Student: The target is a DUF370 domain-containing protein from Natranaerobius: MFVHIGDNIVLPIKEIVGIFDISVLEDKATRDFLKISEEEGFVKNNKYDNRERSFVLTGQNIYFSPITSVTLKKRIEKIYNQQDGDLFEQEEEDEIDNT

The starting binder is a nanobody, numbered sequentially along its chain: QVQLVESGGGLVQAGGSLRLSCAASGSTFSNLIMGWYRQAPGKQRDFLAVIFLPSMPGYADSVKGRFTISRDNAKNTAYLQMNSLKVEDTAVYYCAAIDFESSGGSYWGQGTQVTVSS

The predicted pose of the binder on its target:
């Protein structure tokens, strides 16, 4: 199961550990965490163009997204609900995003 | 509400080692991003190290190679192993946590004194 997080990035849902709204960057400890993560090479799509609305923490990397954390969480919930309801049906396309 | 308690501070000779502990309660520990900071007298609080997953530790350049952050989720505890201590490492050391399930903000311990003598 995969979720589209914007900017042509698709992530395996099982690898997502956490999703943060960009407003958490008002907290210094959170900024320090992201700065160090970038310096260590964990940030895959480092963008500073004010389009970021969230960041997604995975087991290996961090991704910034133009989509809000609330919307991403709703997409993931919807995918799980459709998976449960459509267990015996396959999507004709390879995309699972159903926003 | 997250509560953090640091321990393991004290007096140590230059070149020595010390391990700090930070016990956390009030939230699921695996949801916490754990960090260590220090503040010397008359200085700003400095970032030292951060960890969320064991594969994602991070360090300030000033302590890289000497300090190691780790965590034990079964004990709800984060650690800072400090080796090759120098007099300039003398400070109050603070544990910090970010709960990624909350609406933001960070939690801080009361600090533990580390004094490195020459």
């Amino acid at each position: 199961m995969f979720v589209h997080i914007g900017d042509n990035i698709v992530l395996p849902i099982k690898e997502i550990v956490g999703i943060f709204d960009i407003s958490v960057l008002e907290d210094k400890a959170t900024r320090d965490f992201l700065k160090i993560s970038e310096e260590e090479g964990f940030v895959k799509n480092n963008k500073y163009d004010n389009r970021e609305r969230s960041f997604v923490l995975t087991g290996q990397n961090i991704y910034f997204s133009p989509i809000t954390s609330v919307t991403l969480k709703k997409r993931i919930e919807k995918i799980y609900n459709q998976q449960d309801g459509d267990l015996f049906e396959q999507e004709e396309e390879d995309e699972i995003d159903n926003t | 509400q997250v509560q953090l308690v640091e321990s393991g501070g004290g007096l140590v000779q230059a070149g020595g080692s010390l391990r700090l502990s930070c016990a956390a309660s009030g939230s699921t520990f695996s949801n916490l991003i754990m960090g260590w900071y220090r503040q010397a007298p008359g200085k700003q609080r400095d970032f030292l190290a951060v960890i969320f997953l064991p594969s994602m530790p991070g360090y300030a350049d000033s302590v890289k190679g000497r300090f190691t952050i780790s965590r034990d989720n079964a004990k709800n505890t984060a650690y800072l192993q400090m080796n090759s201590l120098k007099v300039e490492d003398t400070a109050v050391y603070y544990c910090a946590a970010i709960d990624f399930e909350s609406s933001g903000g960070s939690y801080w311990g009361q600090g533990t004194q580390v004094t490195v003598s020459s």

What is the site like?

Tutor: The target offers a helical stretch from Lys28 to Glu40, the loop residue Asp27, and hydrophobic strand residues including Val17, Phe20 and Leu57. The nanobody meets them with its CDR loops and framework. All structures and binding effects here are computed, not measured. Each variant is compared with the parent, the best design so far.

Student: True or false: Ser106Gly, in CDR3, would favor binding.

Tutor: False; it is predicted to disfavor binding strongly. Ser106 hydrogen-bonds to target Asp27 through both side chain and backbone. Glycine removes the hydroxyl and adds flexibility, probably loosening that anchor, and no reliable bound arrangement emerges.

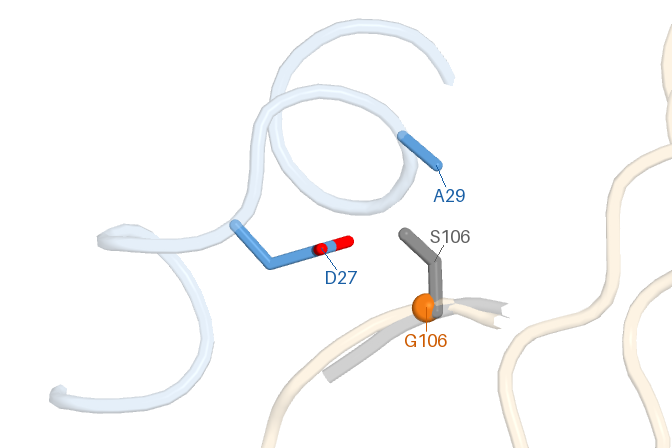
Ser106Gly near target Asp27 and Ala29, with the old side chain gray, the new one orange and target residues blue. Only one of the repeated predictions is pictured each time, with dashes for its possible hydrogen bonds; the text follows the consensus of the predictions, so the two can differ.

Student: So if I introduce Phe52Asn and Ile98Phe, does binding go down?

Tutor: Yes, predicted binding drops sharply. Phe52 in CDR2 rests on target Val17 and Leu57, and Ile98 in CDR3 on target Ala29 and Thr30. The variant cannot be placed with confidence. Lost hydrophobic surface at the first position or crowding at the second could be responsible.

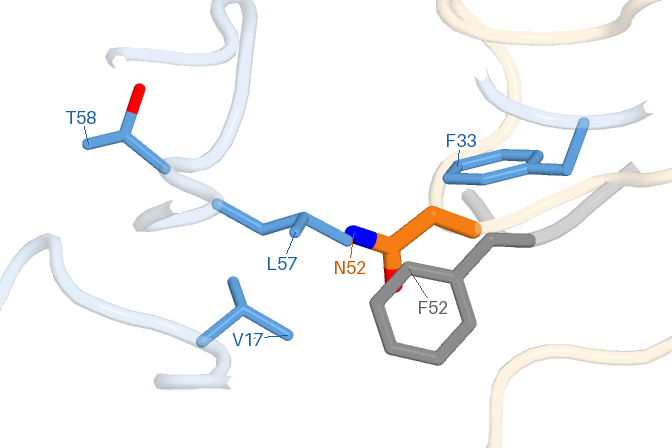
Phe52Asn near target Val17, Phe33 and Leu57.

Student: Can the Ile98Glu variant out-bind the parent?

Tutor: No, it is predicted to fall far short, again without a dependable docking. Glutamate probably pays for burying a charge where isoleucine lies against target Ala29 and Thr30, close to the acidic Asp27.

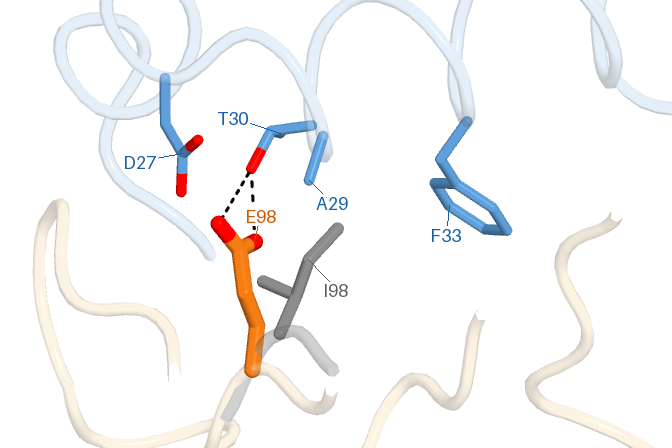
Ile98Glu near target Asp27, Ala29 and Thr30.

Student: How do Phe52Trp and Glu101Phe affect the thermodynamic favorability of binding?

Tutor: It is computed to go up, so this becomes the parent. Trp52 keeps target Val17 and Leu57, and its larger ring reaches Phe33. In CDR3, Glu101 has no steady partner, while Phe101 grazes target Phe20. Neighboring Phe100 gains target Thr30 and Phe55. Broader hydrophobic coverage plausibly helps, though the mutations' shares cannot be separated.

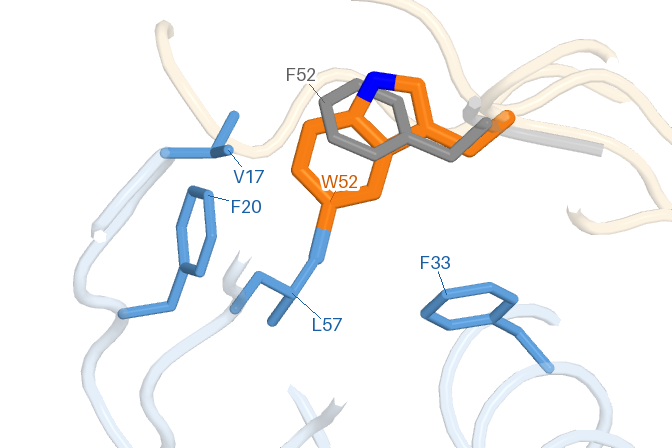
Phe52Trp near target Val17, Phe33 and Leu57.

Student: Is it correct that the variant with Gly58Arg, Tyr59Pro and Gly104Arg outperforms the parent?

Tutor: Incorrect; it is predicted to underperform badly. In the parent, CDR2's Gly58 and Tyr59 skim target Ile36 and Glu40, and CDR3's Gly104 skims target Val24 and Thr30. The variant has no trustworthy placement. The bulky charges may not fit, or proline may distort the backbone.

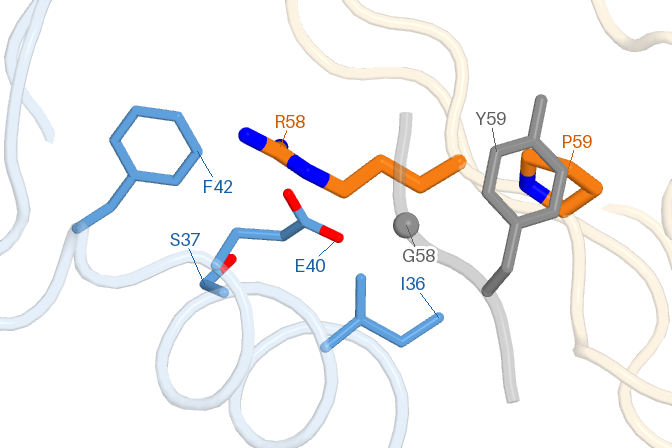
Gly58Arg and Tyr59Pro near target Ile36, Ser37, Glu40 and Phe42.

Student: What consequence do Tyr59Asp, Ser103Ile and Gly105Leu have?

Tutor: Predicted binding becomes much weaker. Asp59 still brushes target Ile36 but leaves Glu40, perhaps through charge repulsion. In CDR3, position 103 still lacks a steady partner and 105 still only grazes target Asp27, so the added hydrophobic bulk finds little to cover. Phe100 also loses target Thr30 and Phe55.

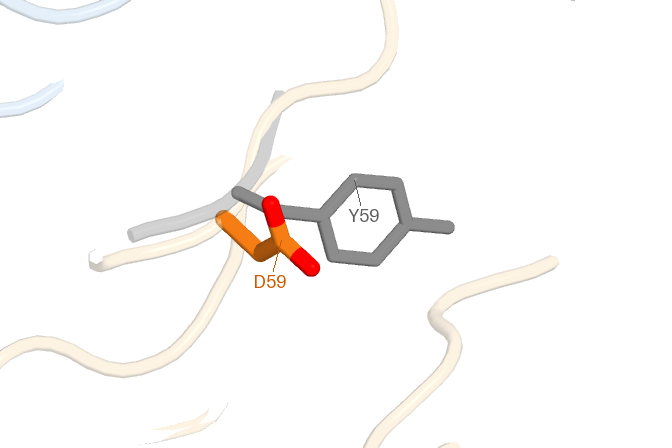
Tyr59Asp, with no target residue close enough to be drawn.

Student: True or false: Leu53Phe, Pro54Glu and Gly58Leu, all in CDR2, would favor binding.

Tutor: True, by prediction, and all three carry forward. Phe53 trades leucine's contact with target Gly59 for Val17 and Leu57. Leu58 fills space that glycine leaves open against target Ile36, Ser37, Glu40 and Phe42. Position 54 has no steady contact either way. Trp52 gains target Gly59, Gln60 and Asn61, while binder Val50 loses target Ile36. Fuller packing is a likely cause, though no mutation is isolated.

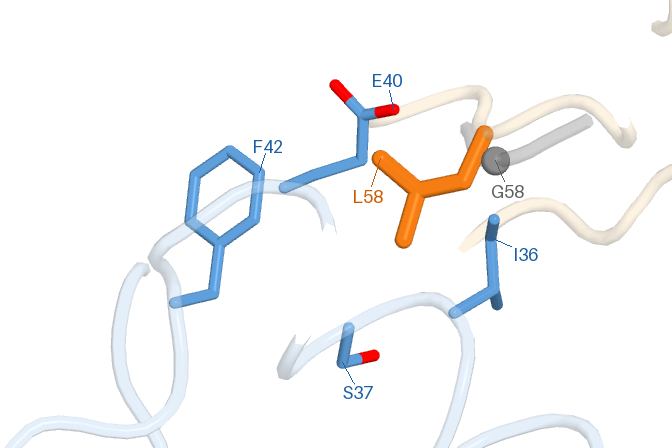
Gly58Leu near target Ile36, Ser37, Glu40 and Phe42.

Student: So if I introduce Val50Met and Phe101Trp, does binding go down?

Tutor: Yes, it is expected to drop. Met50 in CDR2 keeps target Phe33 and adds Ala29. Trp101 hydrogen-bonds to the target's Val17 backbone and swaps Phe20 for Gly18. But binder Phe53 loses target Leu57, Ile98 loses target Phe33, and Phe100 loses target Thr30. The larger side chains may displace well-seated neighbors.

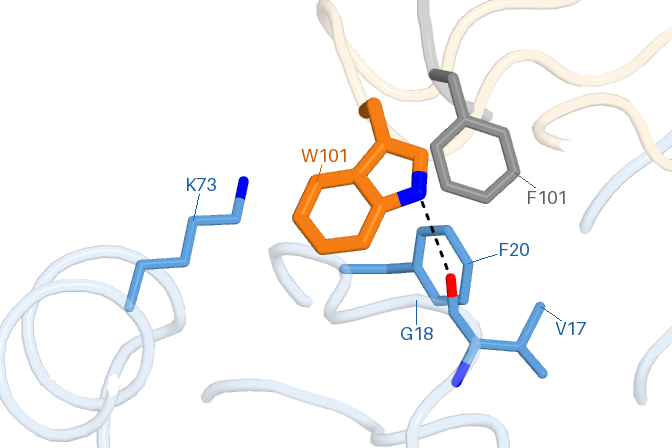
Phe101Trp near target Val17, Gly18 and Phe20.

Student: Can the Phe100Gln variant out-bind the parent?

Tutor: No, it falls short in the prediction. Phe100 nestles among target Phe20, Thr30, Phe33, Phe55 and Leu57. Glutamine retains only Phe20 and hydrogen-bonds to the target's Val17 backbone, apparently a poor exchange for a ring filling a hydrophobic pocket.

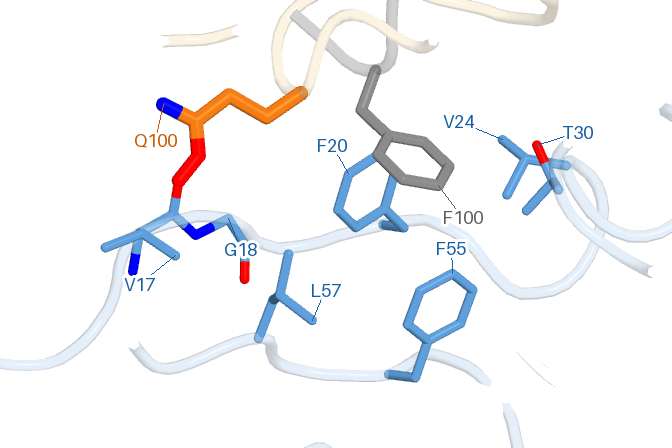
Phe100Gln near target Val17, Phe20, Phe55 and Leu57.

Student: How does Gly105Lys affect the favorability of binding?

Tutor: The computed favorability rises, giving a new parent. Gly105 grazes target Asp27, yet lysine has no steady contact, so no salt bridge explains this. Instead, framework Tyr37 now leans on target Lys28, and framework Arg45 forms a backbone hydrogen bond with it. The benefit may be indirect.

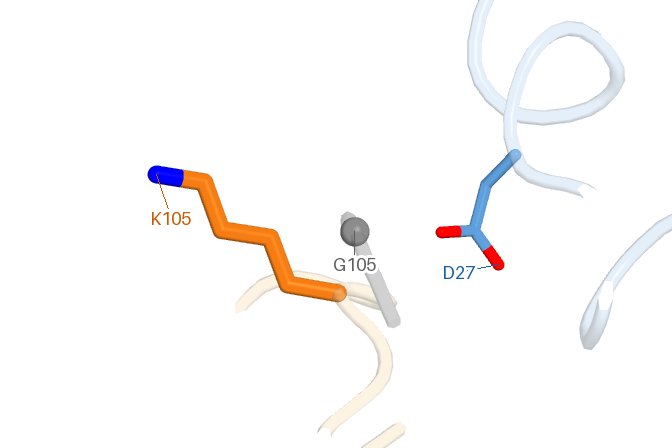
Gly105Lys near target Asp27.

Student: Is it correct that the Tyr59Asn and Phe100Arg variant outperforms the parent?

Tutor: Incorrect; its predicted binding is far weaker. Asn59 brushes target Ile36 just as tyrosine does. Arg100, like glutamine, bonds to the target's Val17 backbone and keeps only Phe20 from the pocket. The binder shifts and loses its hold on target Lys28. A charge probably suits this pocket poorly, though Asn59 may contribute.

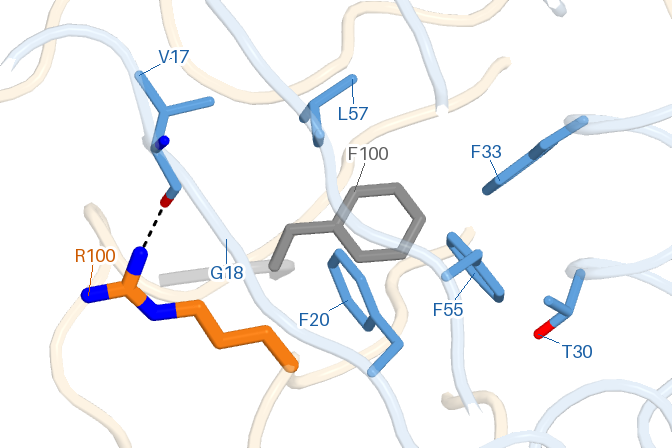
Phe100Arg near target Val17, Phe20, Phe33 and Phe55.

Student: What consequence does Ile98Met have?

Tutor: Modelled binding becomes much weaker. Methionine keeps target Ala29 and Phe33 and even adds Thr30, so local contacts don't explain it. Elsewhere, the contacts with target Lys28 disappear, as does a hydrogen bond from Trp52 to target Ser37. Isoleucine's compact, branched shape may matter beyond its hydrophobicity.

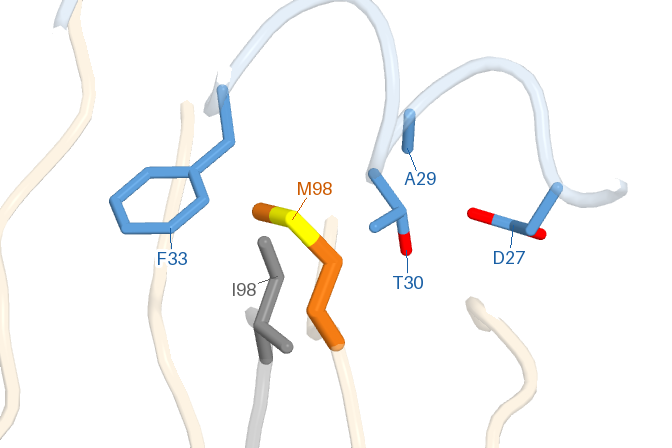
Ile98Met near target Ala29, Thr30 and Phe33.

Student: True or false: Ile33Val, in CDR1, would favor binding.

Tutor: True, as modelled, and it becomes the parent. Valine sits on target Phe33 just as isoleucine does, and Ile98 regains target Thr30. Trimming a carbon may let the neighbors settle closer.

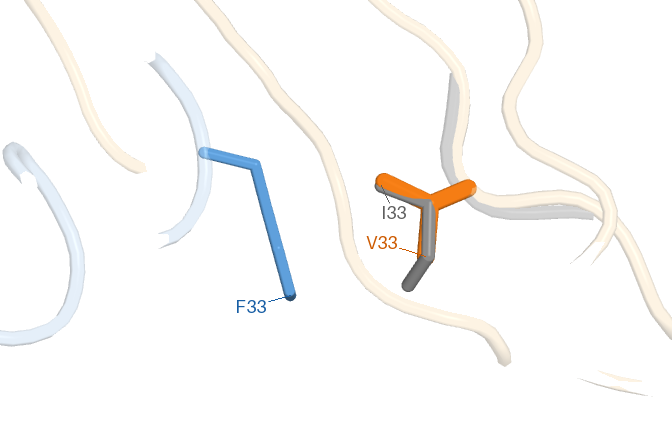
Binder Ile33Val near target Phe33.

Student: So if I introduce Phe100Leu and Gly104Met, does binding go down?

Tutor: Yes, predicted binding drops. Leu100 keeps only target Phe20 and Leu57. Met104 preserves glycine's backbone hydrogen bond to target Thr30 and covers the vacated Thr30, Phe33 and Phe55, along with Phe20 and Val24. However, the bonds to target Lys28 and Ser37 vanish. Two aliphatic side chains seem not to replace the one ring.

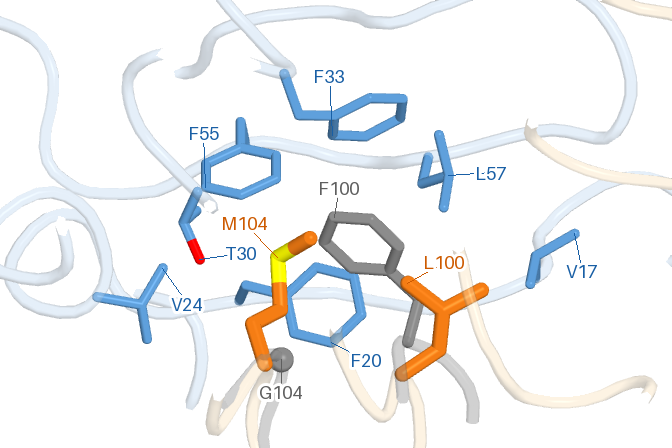
Phe100Leu and Gly104Met near target Phe20, Thr30, Phe33 and Phe55.

Student: Can the Phe53Trp variant out-bind the parent?

Tutor: No, the prediction is roughly a tie, so Phe53 stays. Both rings lie on target Val17 and Leu57. Tryptophan also reaches target Gly59, which apparently adds little.

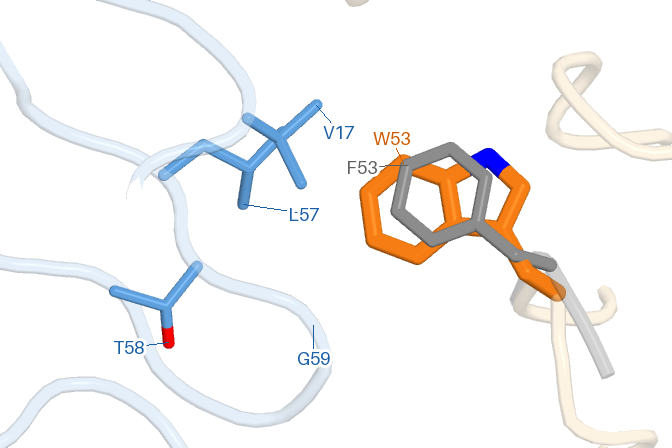
Phe53Trp near target Val17, Leu57 and Gly59.

Student: How do Met56Thr, Leu58Ile and Ser103Tyr affect the favorability of binding?

Tutor: It is computed to fall steeply. In CDR2, the shorter Thr56 hardly reaches target Phe42, which methionine covers, while Ile58 keeps leucine's partners. Tyr103 still grazes target Val24 but no longer Phe20. Framework Tyr37 loses target Lys28 and Asp32, including its hydrogen bond. Those losses may explain the fall, but no single mutation can be blamed.

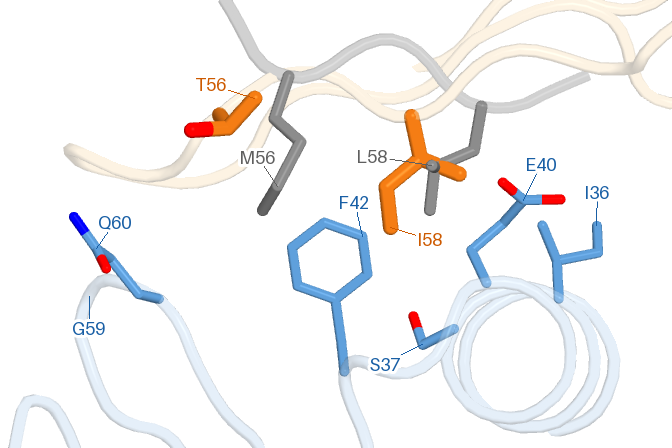
Leu58Ile and Met56Thr near target Ile36, Glu40 and Phe42.

Student: Which design is best overall?

Tutor: The one carrying Ile33Val, Phe52Trp, Leu53Phe, Pro54Glu, Gly58Leu, Glu101Phe and Gly105Lys. It has a confidently modelled interface and is predicted to bind far better than the start: QVQLVESGGGLVQAGGSLRLSCAASGSTFSNLVMGWYRQAPGKQRDFLAVIWFESMPLYADSVKGRFTISRDNAKNTAYLQMNSLKVEDTAVYYCAAIDFFSSGKSYWGQGTQVTVSS

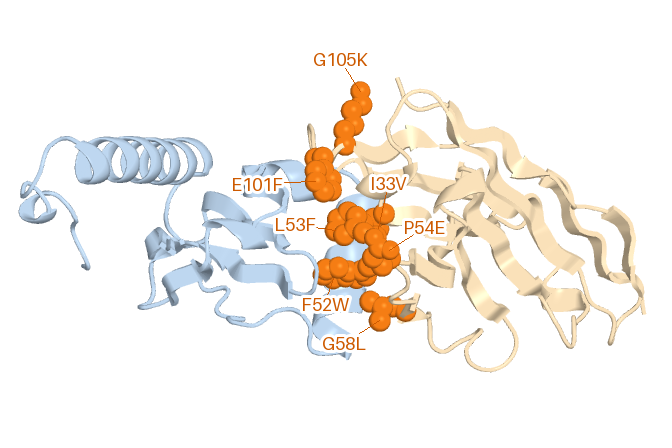
The whole final complex, with the target pale blue, the binder pale orange and side chains that differ from the start as orange spheres.

Student: What does this target want from a binder?

Tutor: The predictions favor hydrophobic coverage of target Phe33 and the neighboring strands. On the binder, that means Phe100 in the pocket, tryptophan at 52, an aromatic at 53, and compact, branched Val33 and Ile98. The best design also sets Leu58 and Met56 against target Phe42, and Phe101 against target Val17.

Polar anchors surround this core: binder Ser106 with target Asp27, Tyr37 with target Asp32, Arg45 with target Lys28, and Lys64 with target Glu40. Lysine is favored over glycine at binder position 105, despite lacking a steady partner.

The predictions argue against glycine at 106, polar side chains at 100, and glutamate or methionine at 98. Replacing Tyr59 also fares poorly, though only ever alongside other mutations. A new contact seems to offer little when it unseats the existing ones.